Biochemist: Our target is the bacterial flagellar assembly factor FliW: MRIYTRQFGELTVSEDKVIYFEEGIIGFPEYKRFVLLETDVDRPFLWLMSLDEPEFCLPLLPGDVVEGYREGISLYLKGRRDQAVYVVVTLGREPESVTVNLKGPILIDVKNGKGRQVIIDSDAFALSYPLLGDVDTDKEAR

The starting binder is an antibody Fv, numbered sequentially along each chain: VH: QVQLVQSGAEVKKPGASVKVSCKAFGYTSTNYTIHWVRQAPGQGLEWVGWIYIDIDWRRYAQKFQGRVTMTRDTSISTAYMELSRLRSDDTAVYYCARFPRGSRPSPFSWGQGTMVTVSS VL: DIQMTQSPSSVSASVGDRVTIACQASQYIENYLNWYQQRPGKAPQLLIYKASNLKSGVPSRFSGSGSGTDFTLTINSLQPEDFATYYCQQADGWVRTFGGGTKLEIK

In silico complex, binder last:
Amino acid sequence: MRIYTRQFGELTVSEDKVIYFEEGIIGFPEYKRFVLLETDVDRPFLWLMSLDEPEFCLPLLPGDVVEGYREGISLYLKGRRDQAVYVVVTLGREPESVTVNLKGPILIDVKNGKGRQVIIDSDAFALSYPLLGDVDTDKEAR
Amino acid sequence: QVQLVQSGAEVKKPGASVKVSCKAFGYTSTNYTIHWVRQAPGQGLEWVGWIYIDIDWRRYAQKFQGRVTMTRDTSISTAYMELSRLRSDDTAVYYCARFPRGSRPSPFSWGQGTMVTVSS
Amino acid sequence: DIQMTQSPSSVSASVGDRVTIACQASQYIENYLNWYQQRPGKAPQLLIYKASNLKSGVPSRFSGSGSGTDFTLTINSLQPEDFATYYCQQADGWVRTFGGGTKLEIK
């Protein structure tokens, strides 16, 4: 399948790379077909792009960039070990203002081509968690 | 205190590569960035790029894209800068540093510098 | 990459003088601008971050001002240890850029 995008130009997407989100993304239930893209220029970020609306494209990081995150949301994984856990990234003006959404992870079963976004009902997980840690509050140089 | 200690001076021929190391002391976490800056003899400071030690997140100045690679080995608290296809105008002192963050005070330090001389 | 234009490239002054150094960005950088001092043979040292904030331990005779594209470093009542080269650095976005430097020399 050929798709023209503003961000990535013309793409050819094979059917076996399509990830199906039965309930879509929170706020966008109509977007159900996605592809996960990598580019060298955007490393380490991945892009979850809607095939229903290619201008809808979310930057992602693996959840393990936050220590202990997978274990902390284990109740929402329901024992399914083969799910990849991603967090949605909000890109800021500078690297220090980049945040990740710990309340709304993206779970992807790559083998079966299925994805879902879940809501973590806990105040322990921030909606806008800073990606670069606050070394000033750790004061290791002190 | 945070202290950055760099590898020793290097003499290289044109076309070769150089890899400079920067070991960090006084850090208890890997949650920091290392910047690289060079200064040719008698010239100003030139930013080369940065690498985030905790994850493989890095960016380079446009001038160095395709010739520079920044890496890290977190087990020994060491960052590296490798510059390939060296030219005589790459002769410079190369510094590693931590820079201020944009939003609040943060640790700031420079390594002692590593002289890289490129001559035939 | 954002270009930084620093002026003058050199200035001669006497102990006790007041000196100003200008720095201009090629695009809007708000207040994401740092100032550094470099003495001969030494690594640079941070003076001012985020345009106007003095780093701890920097004498109060140093001050920074400006926002947007135009910035100024001011040194009041120069001391012998202030004769050095000064650099601005933009810190807006994902890359950094230094100005060309201003060499402050004793008259």
């Amino acid at each position: 399948m050929r798709i023209y995008t503003r961000q990535f130009g013309e793409l050819t997407v094979s059917e076996d790379k399509v990830i199906y989100f039965e309930e879509g993304i929170i706020g966008f239930p109509e977007y159900k077909r996605f592809v996960l893209l990598e580019t060298d220029v955007d490393r380490p970020f991945l892009w979850l792009m809607s095939l229903d609306e290619p201008e809808f494209c979310l930057p992602l990081l693996p959840g393990d960039v936050v220590e202990g995150y997978r274990e902390g949301i284990s109740l929402y994984l329901k024992g399914r070990r083969d799910q990849a856990v991603y967090v949605v990234v909000t890109l800021g003006r500078e690297p220090e203002s980049v945040t990740v959404n710990l309340k709304g992870p993206i779970l992807i079963d790559v083998k079966n081509g299925k994805g879902r976004q879940v809501i973590i009902d806990s105040d322990a997980f921030a909606l806008s968690y800073p990606l670069l840690g606050d070394v000033d509050t750790d004061k290791e140089a002190r | 205190q945070v202290q950055l200690v760099q590898s020793g001076a290097e003499v290289k021929k044109p076309g070769a590569s150089v890899k400079v190391s920067c070991k960090a002391f006084g850090y208890t976490s890997t949650n920091y960035t290392i910047h690289w800056v060079r200064q040719a003899p008698g010239q100003g400071l030139e930013w080369v790029g940065w690498i985030y030690i905790d994850i493989d997140w890095r960016r380079y100045a446009q001038k160095f894209q395709g010739r520079v690679t920044m890496t890290r080995d977190t087990s020994i608290s060491t960052a590296y800068m490798e510059l390939s296809r060296l030219r005589s105008d790459d002769t410079a002192v190369y510094y590693c540093a931590r820079f201020p963050r944009g939003s609040r005070p943060s640790p700031f330090s420079w390594g002692q510098g590593t002289m890289v001389t490129v001559s035939s | 990459d954002i270009q930084m234009t620093q002026s003058p490239s050199s200035v001669s002054a006497s102990v006790g003088d007041r000196v100003t150094i200008a720095c201009q960005a090629s695009q809007y950088i708000e207040n994401y601008l740092n100032w550094y001092q470099q003495r001969p043979g030494k690594a640079p040292q941070l003076l001012i971050y985020k345009a106007s904030n003095l780093k701890s331990g920097v004498p109060s005779r140093f001050s920074g001002s400006g926002s947007g594209t135009d910035f100024t470093l001011t040194i009041n009542s120069l001391q012998p240890e202030d004769f050095a080269t000064y650099y601005c650095q933009q810190a807006d976005g994902w890359v950094r850029t230094f100005g060309g430097g201003t060499k402050l020399e004793i008259k």

How does it sit?

Structural biologist: The structures and binding effects we discuss are all computed, not observed. Heavy-chain Trp57 rests on a nonpolar patch formed by FliW's Pro44, Phe45, Pro95, Val98, Leu131 and Leu132, with light-chain Trp94 alongside. Light-chain Glu30 and Asp92 form salt bridges with target Arg93.

Biochemist: The first round combines heavy-chain G102S and S106Y with light-chain V95T. What happens to binding?

Structural biologist: Of the original residues, only Gly102 reaches FliW, grazing Glu94 and Glu96. Predicted binding goes up, making this the incumbent, the design we build on. The pose shifts, and Ser102 brushes target Glu96 and Val135, while the other two make no lasting contact. No single replacement can take the credit.

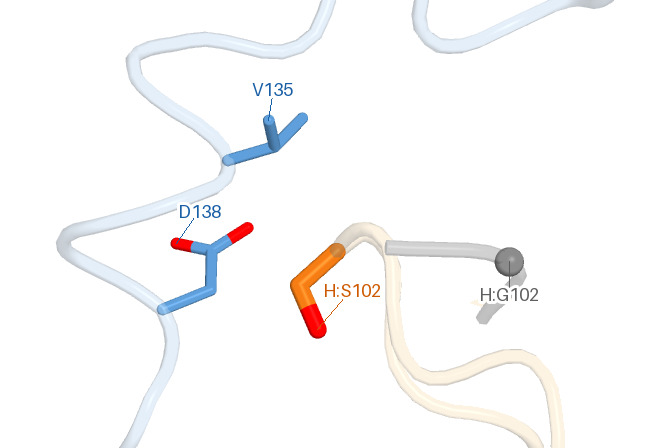
Heavy-chain G102S near target Val135 and Asp138, with the old residue gray, the new one orange and the target's residues blue. Each close-up shows one of several predicted models, with close polar atoms joined by dashes; some don't hold up in repeat predictions, and the text doesn't count them.

Biochemist: How does light-chain Y28F alter recognition?

Structural biologist: Tyr28 hydrogen-bonds through its backbone to target Arg93. Predicted recognition is essentially unchanged, so the incumbent stays. Phe28 only skims Arg93, suggesting that neither that bond nor the hydroxyl matters much.

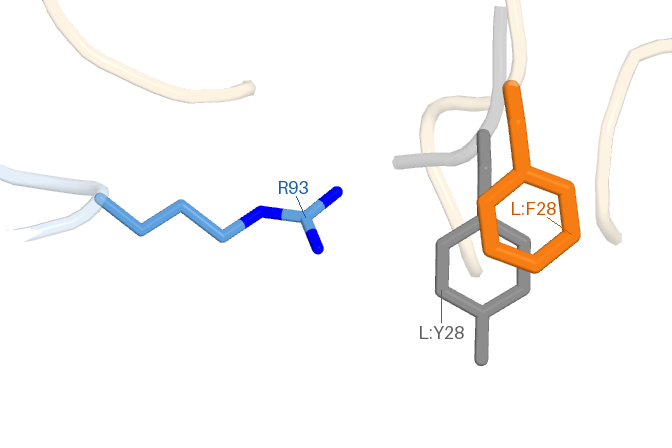
Light-chain Y28F beside target Arg93.

Biochemist: Would you expect light-chain W94Y to loosen the hold?

Structural biologist: Trp94 lies against target Leu91, Arg93, Glu94, Pro95 and Val98, and hydrogen-bonds to Gly92's backbone. No, the modelled hold tightens, and we keep the replacement. Tyr94 preserves that bond and the packing from Arg93 to Pro95. Its smaller ring may fit this loop more comfortably.

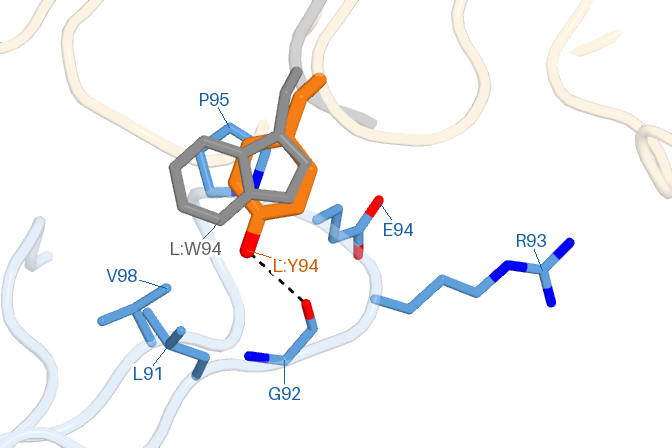
Light-chain W94Y with target Leu91 through Pro95 and Val98.

Biochemist: Does reverting with heavy-chain Y106S improve binding, or is it a liability?

Structural biologist: Tyr106 has no lasting contact with FliW. The reversion is a predicted liability, so tyrosine stays. Serine makes no lasting contact either, but the pose moves, and heavy-chain Tyr52 leaves target Pro95. Tyr106 may help indirectly by shaping its loop.

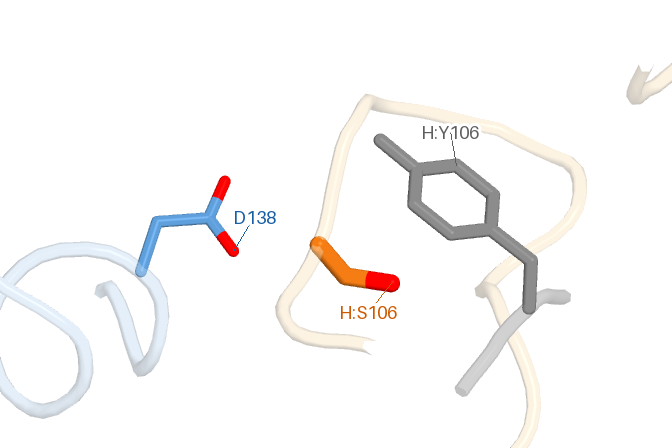
Heavy-chain Y106S near target Asp138.

Biochemist: What happens with heavy-chain D54K and P107N plus light-chain E30D?

Structural biologist: Only Glu30 engages FliW, through its salt bridge to Arg93. Computed binding goes down, and the incumbent stands. In a shifted pose, Lys54 grazes target Val65 and Asn107 hydrogen-bonds to target Glu140. Asp30 loses the bridge, perhaps because it is shorter, though that needn't explain the decline.

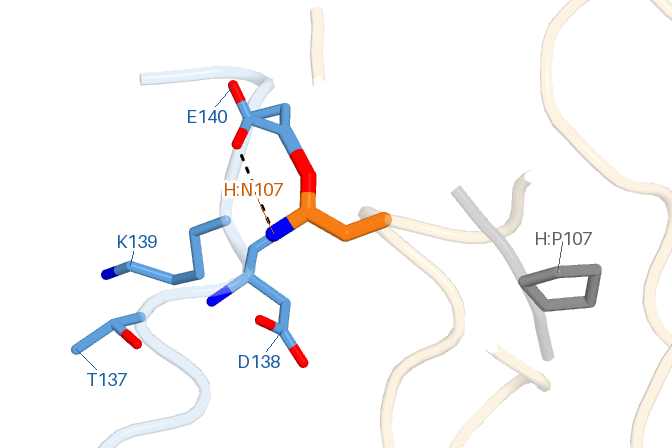
Heavy-chain P107N with target Thr137 through Glu140.

Biochemist: How is recognition altered by heavy-chain W57F with light-chain G93Q and Y94N?

Structural biologist: Trp57 covers the nonpolar patch, while Gly93 brushes and Tyr94 presses against the target's Arg93 loop. Predicted recognition worsens sharply, so all three are dropped. No reliable pose emerges from which to read contacts. Shrinking two interface aromatics is a plausible cause, but losing glycine's flexibility could also matter.

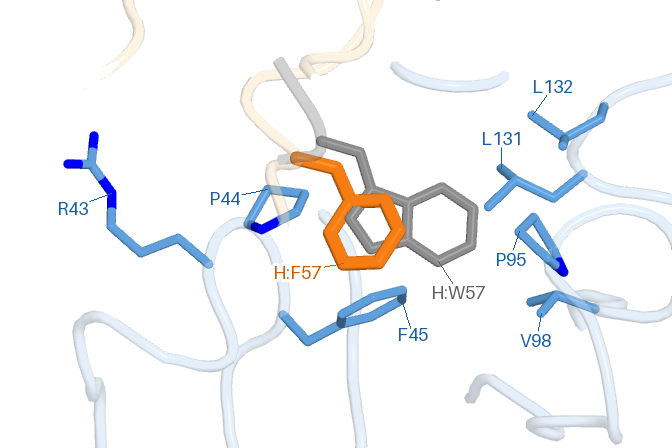
Heavy-chain W57F amid target Pro44, Phe45, Pro95, Val98 and Leu131.

Biochemist: Would heavy-chain D54K and P107N loosen the hold by themselves?

Structural biologist: Neither Asp54 nor Pro107 consistently touches FliW. Yes, the predicted hold loosens, so we keep the incumbent. Lys54 bonds to target Val65's backbone and Asn107's backbone to target Glu140, but the pose shifts, and heavy-chain Tyr52 and Arg101 lose contacts. New hydrogen bonds don't guarantee a net gain.

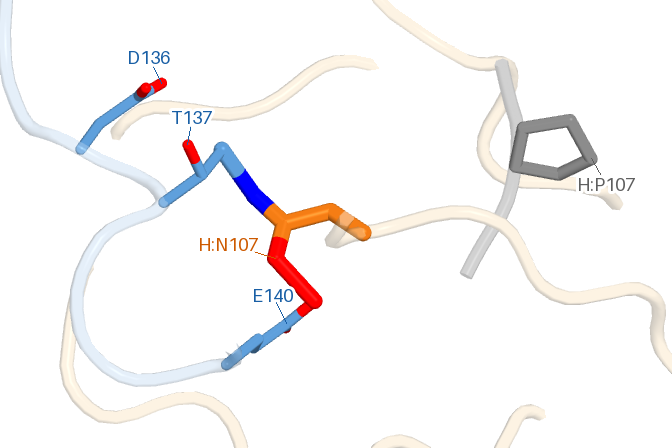
Heavy-chain P107N near target Asp136, Thr137 and Glu140.

Biochemist: Are heavy-chain R98Y and F108K an improvement or a liability?

Structural biologist: Arg98 and Phe108 make no persistent target contact. The pair is predicted to be neutral and isn't kept. The new residues stay off FliW too. As the pose adjusts, heavy-chain Ile55 gains packing while Tyr52 and Trp57 lose some, which may balance out.

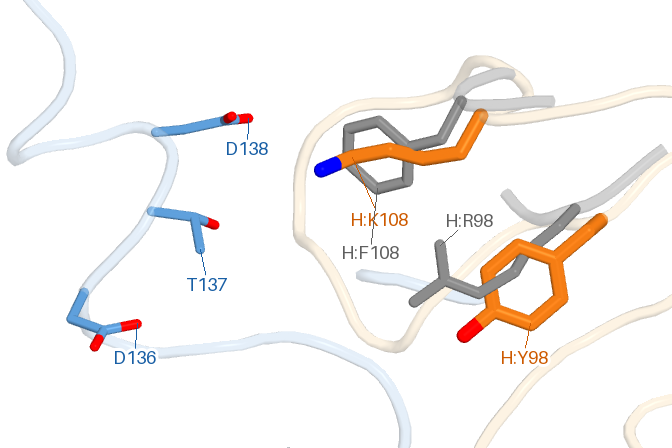
Heavy-chain F108K and R98Y with target Asp136 through Asp138.

Biochemist: What happens to binding with heavy-chain S29G, N31G and R98E?

Structural biologist: Asn31 grazes target Thr137, and the others have no regular partner on FliW. Binding is expected to fall, so the incumbent remains. None of the new residues engages the target, and the pose changes. Two glycines might make the first heavy-chain loop too flexible, but the contacts don't settle it.

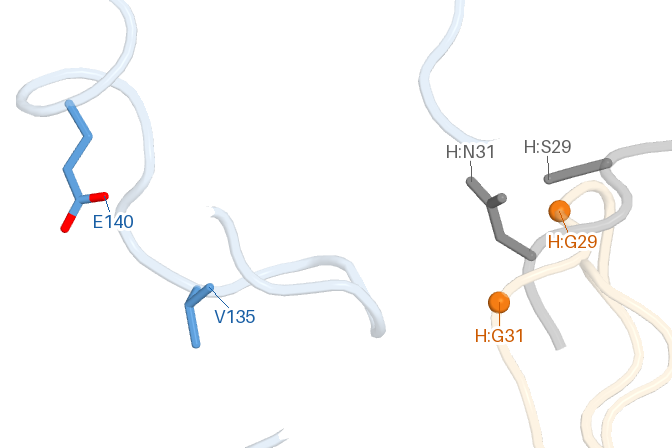
Heavy-chain N31G and S29G near target Val135 and Glu140.

Biochemist: How do heavy-chain D56A and P107N affect recognition?

Structural biologist: Asp56 lightly touches target Arg43 and Pro44, while Pro107 makes no lasting contact. Predicted recognition improves, giving a new incumbent. Ala56 and Asn107 behave much like their predecessors, but the binder resettles. Heavy-chain Ile55 now lies against target Pro44 and Leu61, and heavy-chain Ser102 bonds to target Glu94. Removing a charge beside the nonpolar patch may help, although neither replacement appears alone.

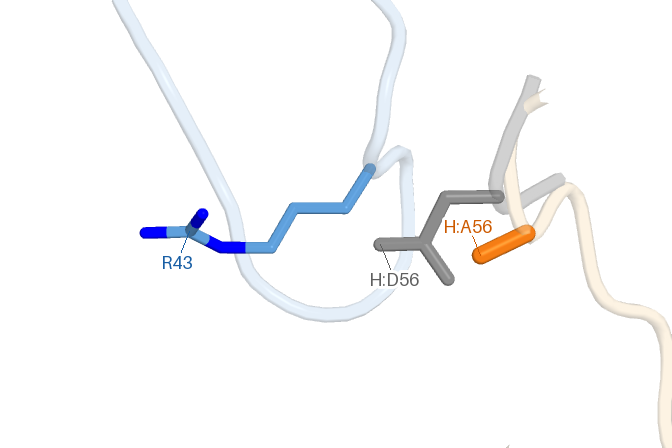
Heavy-chain D56A beside target Arg43.

Biochemist: Would heavy-chain R59L, R98G and R101K loosen the hold?

Structural biologist: Arg59 skims target Val41, Arg101 rests on target Glu96, and Arg98 has no steady partner on FliW. No, the modelled hold is about the same, and the incumbent stays. Leu59 and Gly98 don't engage, while Lys101 forms a salt bridge with target Glu94, possibly offsetting the loss of Ser102's bond there.

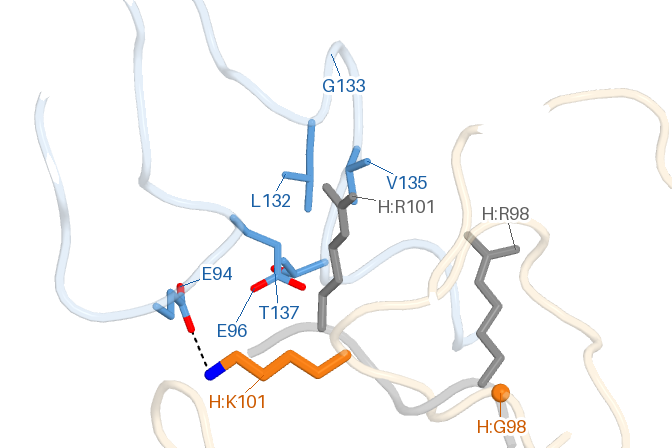
Heavy-chain R101K and R98G with target Glu94, Glu96, Leu132 and Val135.

Biochemist: Does heavy-chain W57M with light-chain D92E help or hurt?

Structural biologist: Trp57 spans the nonpolar patch, and Asp92 pairs with target Arg93. The combination is a severe predicted liability and is discarded. It yields no dependable pose. Methionine probably can't replace the broad indole ring, though the longer glutamate may share the blame.

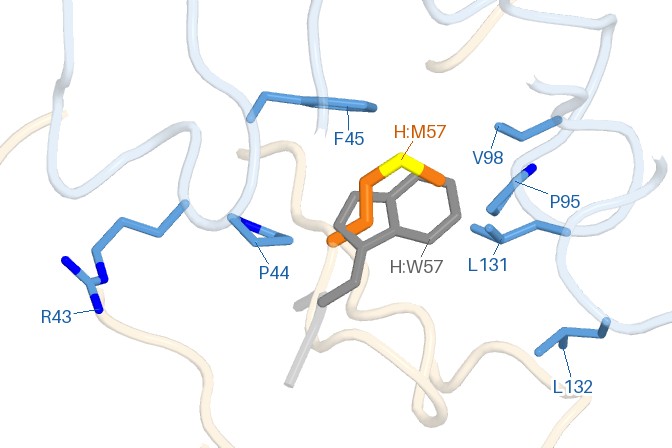
Heavy-chain W57M amid target Pro44, Phe45, Pro95, Val98, Leu131 and Leu132.

Biochemist: What happens with heavy-chain D54K and light-chain E30D now?

Structural biologist: Asp54 brushes target Val65, and Glu30 bridges to target Arg93. Predicted binding stays put, as does the incumbent. Lys54 bonds to Val65's backbone, while Asp30 gives up the bridge. Either those effects cancel or both are small.

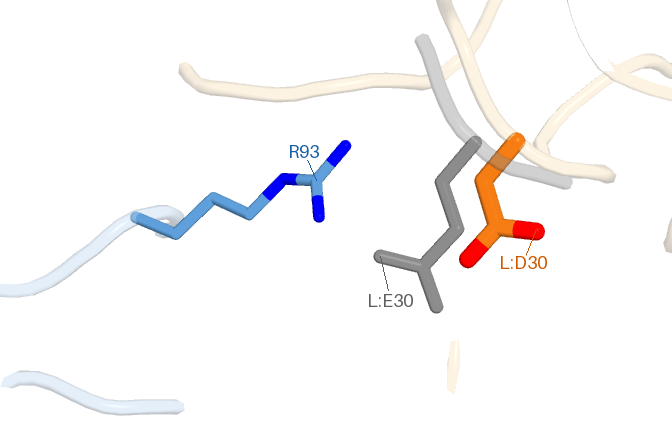
Light-chain E30D beside target Arg93.

Biochemist: How does pairing heavy-chain D54K with F99L alter recognition?

Structural biologist: Asp54 again just reaches target Val65, and Phe99 has no lasting contact. Computed recognition is about the same, so neither is adopted. Lys54 makes its backbone bond and Leu99 stays off the target, while light-chain Tyr32 and Tyr94 lose some packing. Once more, that bond seems to bring no net benefit.

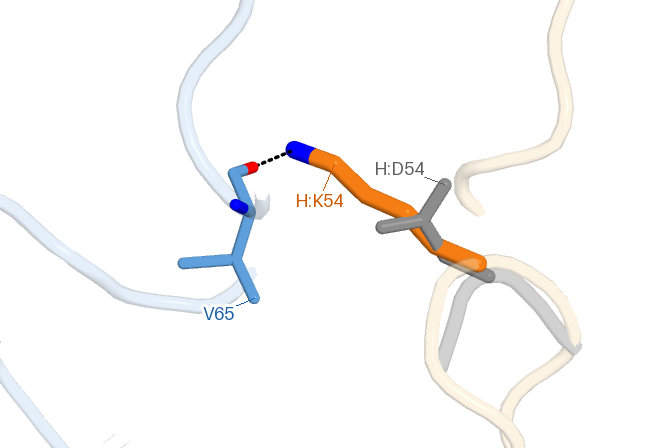
Heavy-chain D54K beside target Val65.

Biochemist: Would you expect heavy-chain T28D with light-chain Y94D to loosen the hold?

Structural biologist: Thr28's backbone bonds to target Glu140. Tyr94 bonds to target Gly92's backbone and lies against Arg93, Glu94, Pro95 and Val98. Yes, the predicted hold loosens greatly, and we keep the incumbent. There is no trustworthy pose to inspect. I suspect the lost ring and the new negative charges near target glutamates, but can't separate them.

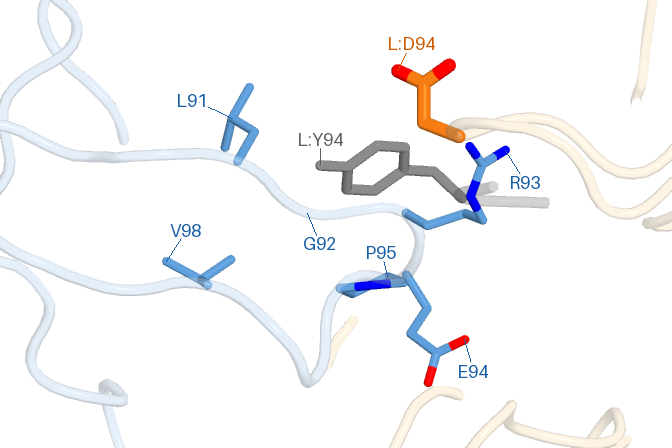
Light-chain Y94D with target Leu91 through Pro95 and Val98.

Biochemist: Which design comes out best overall?

Structural biologist: The incumbent from round ten: VH: QVQLVQSGAEVKKPGASVKVSCKAFGYTSTNYTIHWVRQAPGQGLEWVGWIYIDIAWRRYAQKFQGRVTMTRDTSISTAYMELSRLRSDDTAVYYCARFPRSSRPYNFSWGQGTMVTVSS VL: DIQMTQSPSSVSASVGDRVTIACQASQYIENYLNWYQQRPGKAPQLLIYKASNLKSGVPSRFSGSGSGTDFTLTINSLQPEDFATYYCQQADGYTRTFGGGTKLEIK

It carries heavy-chain D56A, G102S, S106Y and P107N, plus light-chain W94Y and V95T. It is predicted to bind far better than the start, with moderate confidence in the modelled interface.

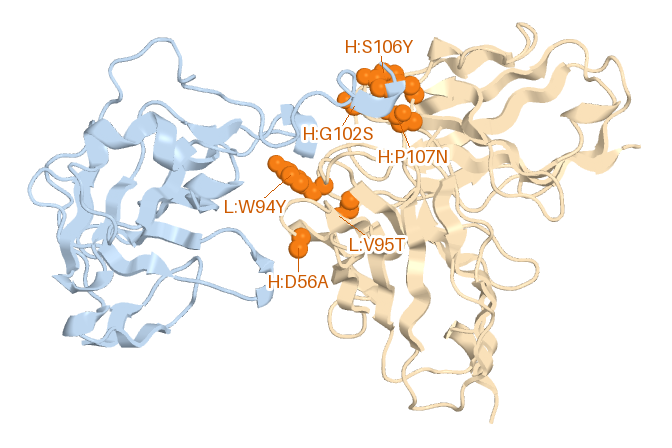
The final complex, with FliW pale blue, the binder pale orange and side chains that differ from the start as orange spheres.

Biochemist: So what does FliW want from a binder?

Structural biologist: The predictions favor a broad aromatic, heavy-chain Trp57, on the nonpolar patch, supported by heavy-chain Trp50, Tyr52 and Ile55. At light-chain position 94, they prefer tyrosine to tryptophan for lying along the target's loop and bonding to Gly92. Light-chain Glu30 and Asp92 supply acidic partners for target Arg93, though Glu30's bridge appears negotiable. Tyrosine beats serine at heavy-chain position 106 despite lacking direct contact, and heavy-chain Ala56 is favored together with Asn107.

They argue against combinations that shrink heavy-chain Trp57 or remove the ring from light-chain Tyr94, as all the largest predicted losses do. They also suggest caution about extra glycines in the first heavy-chain loop, and about adding peripheral hydrogen bonds at the expense of existing contacts.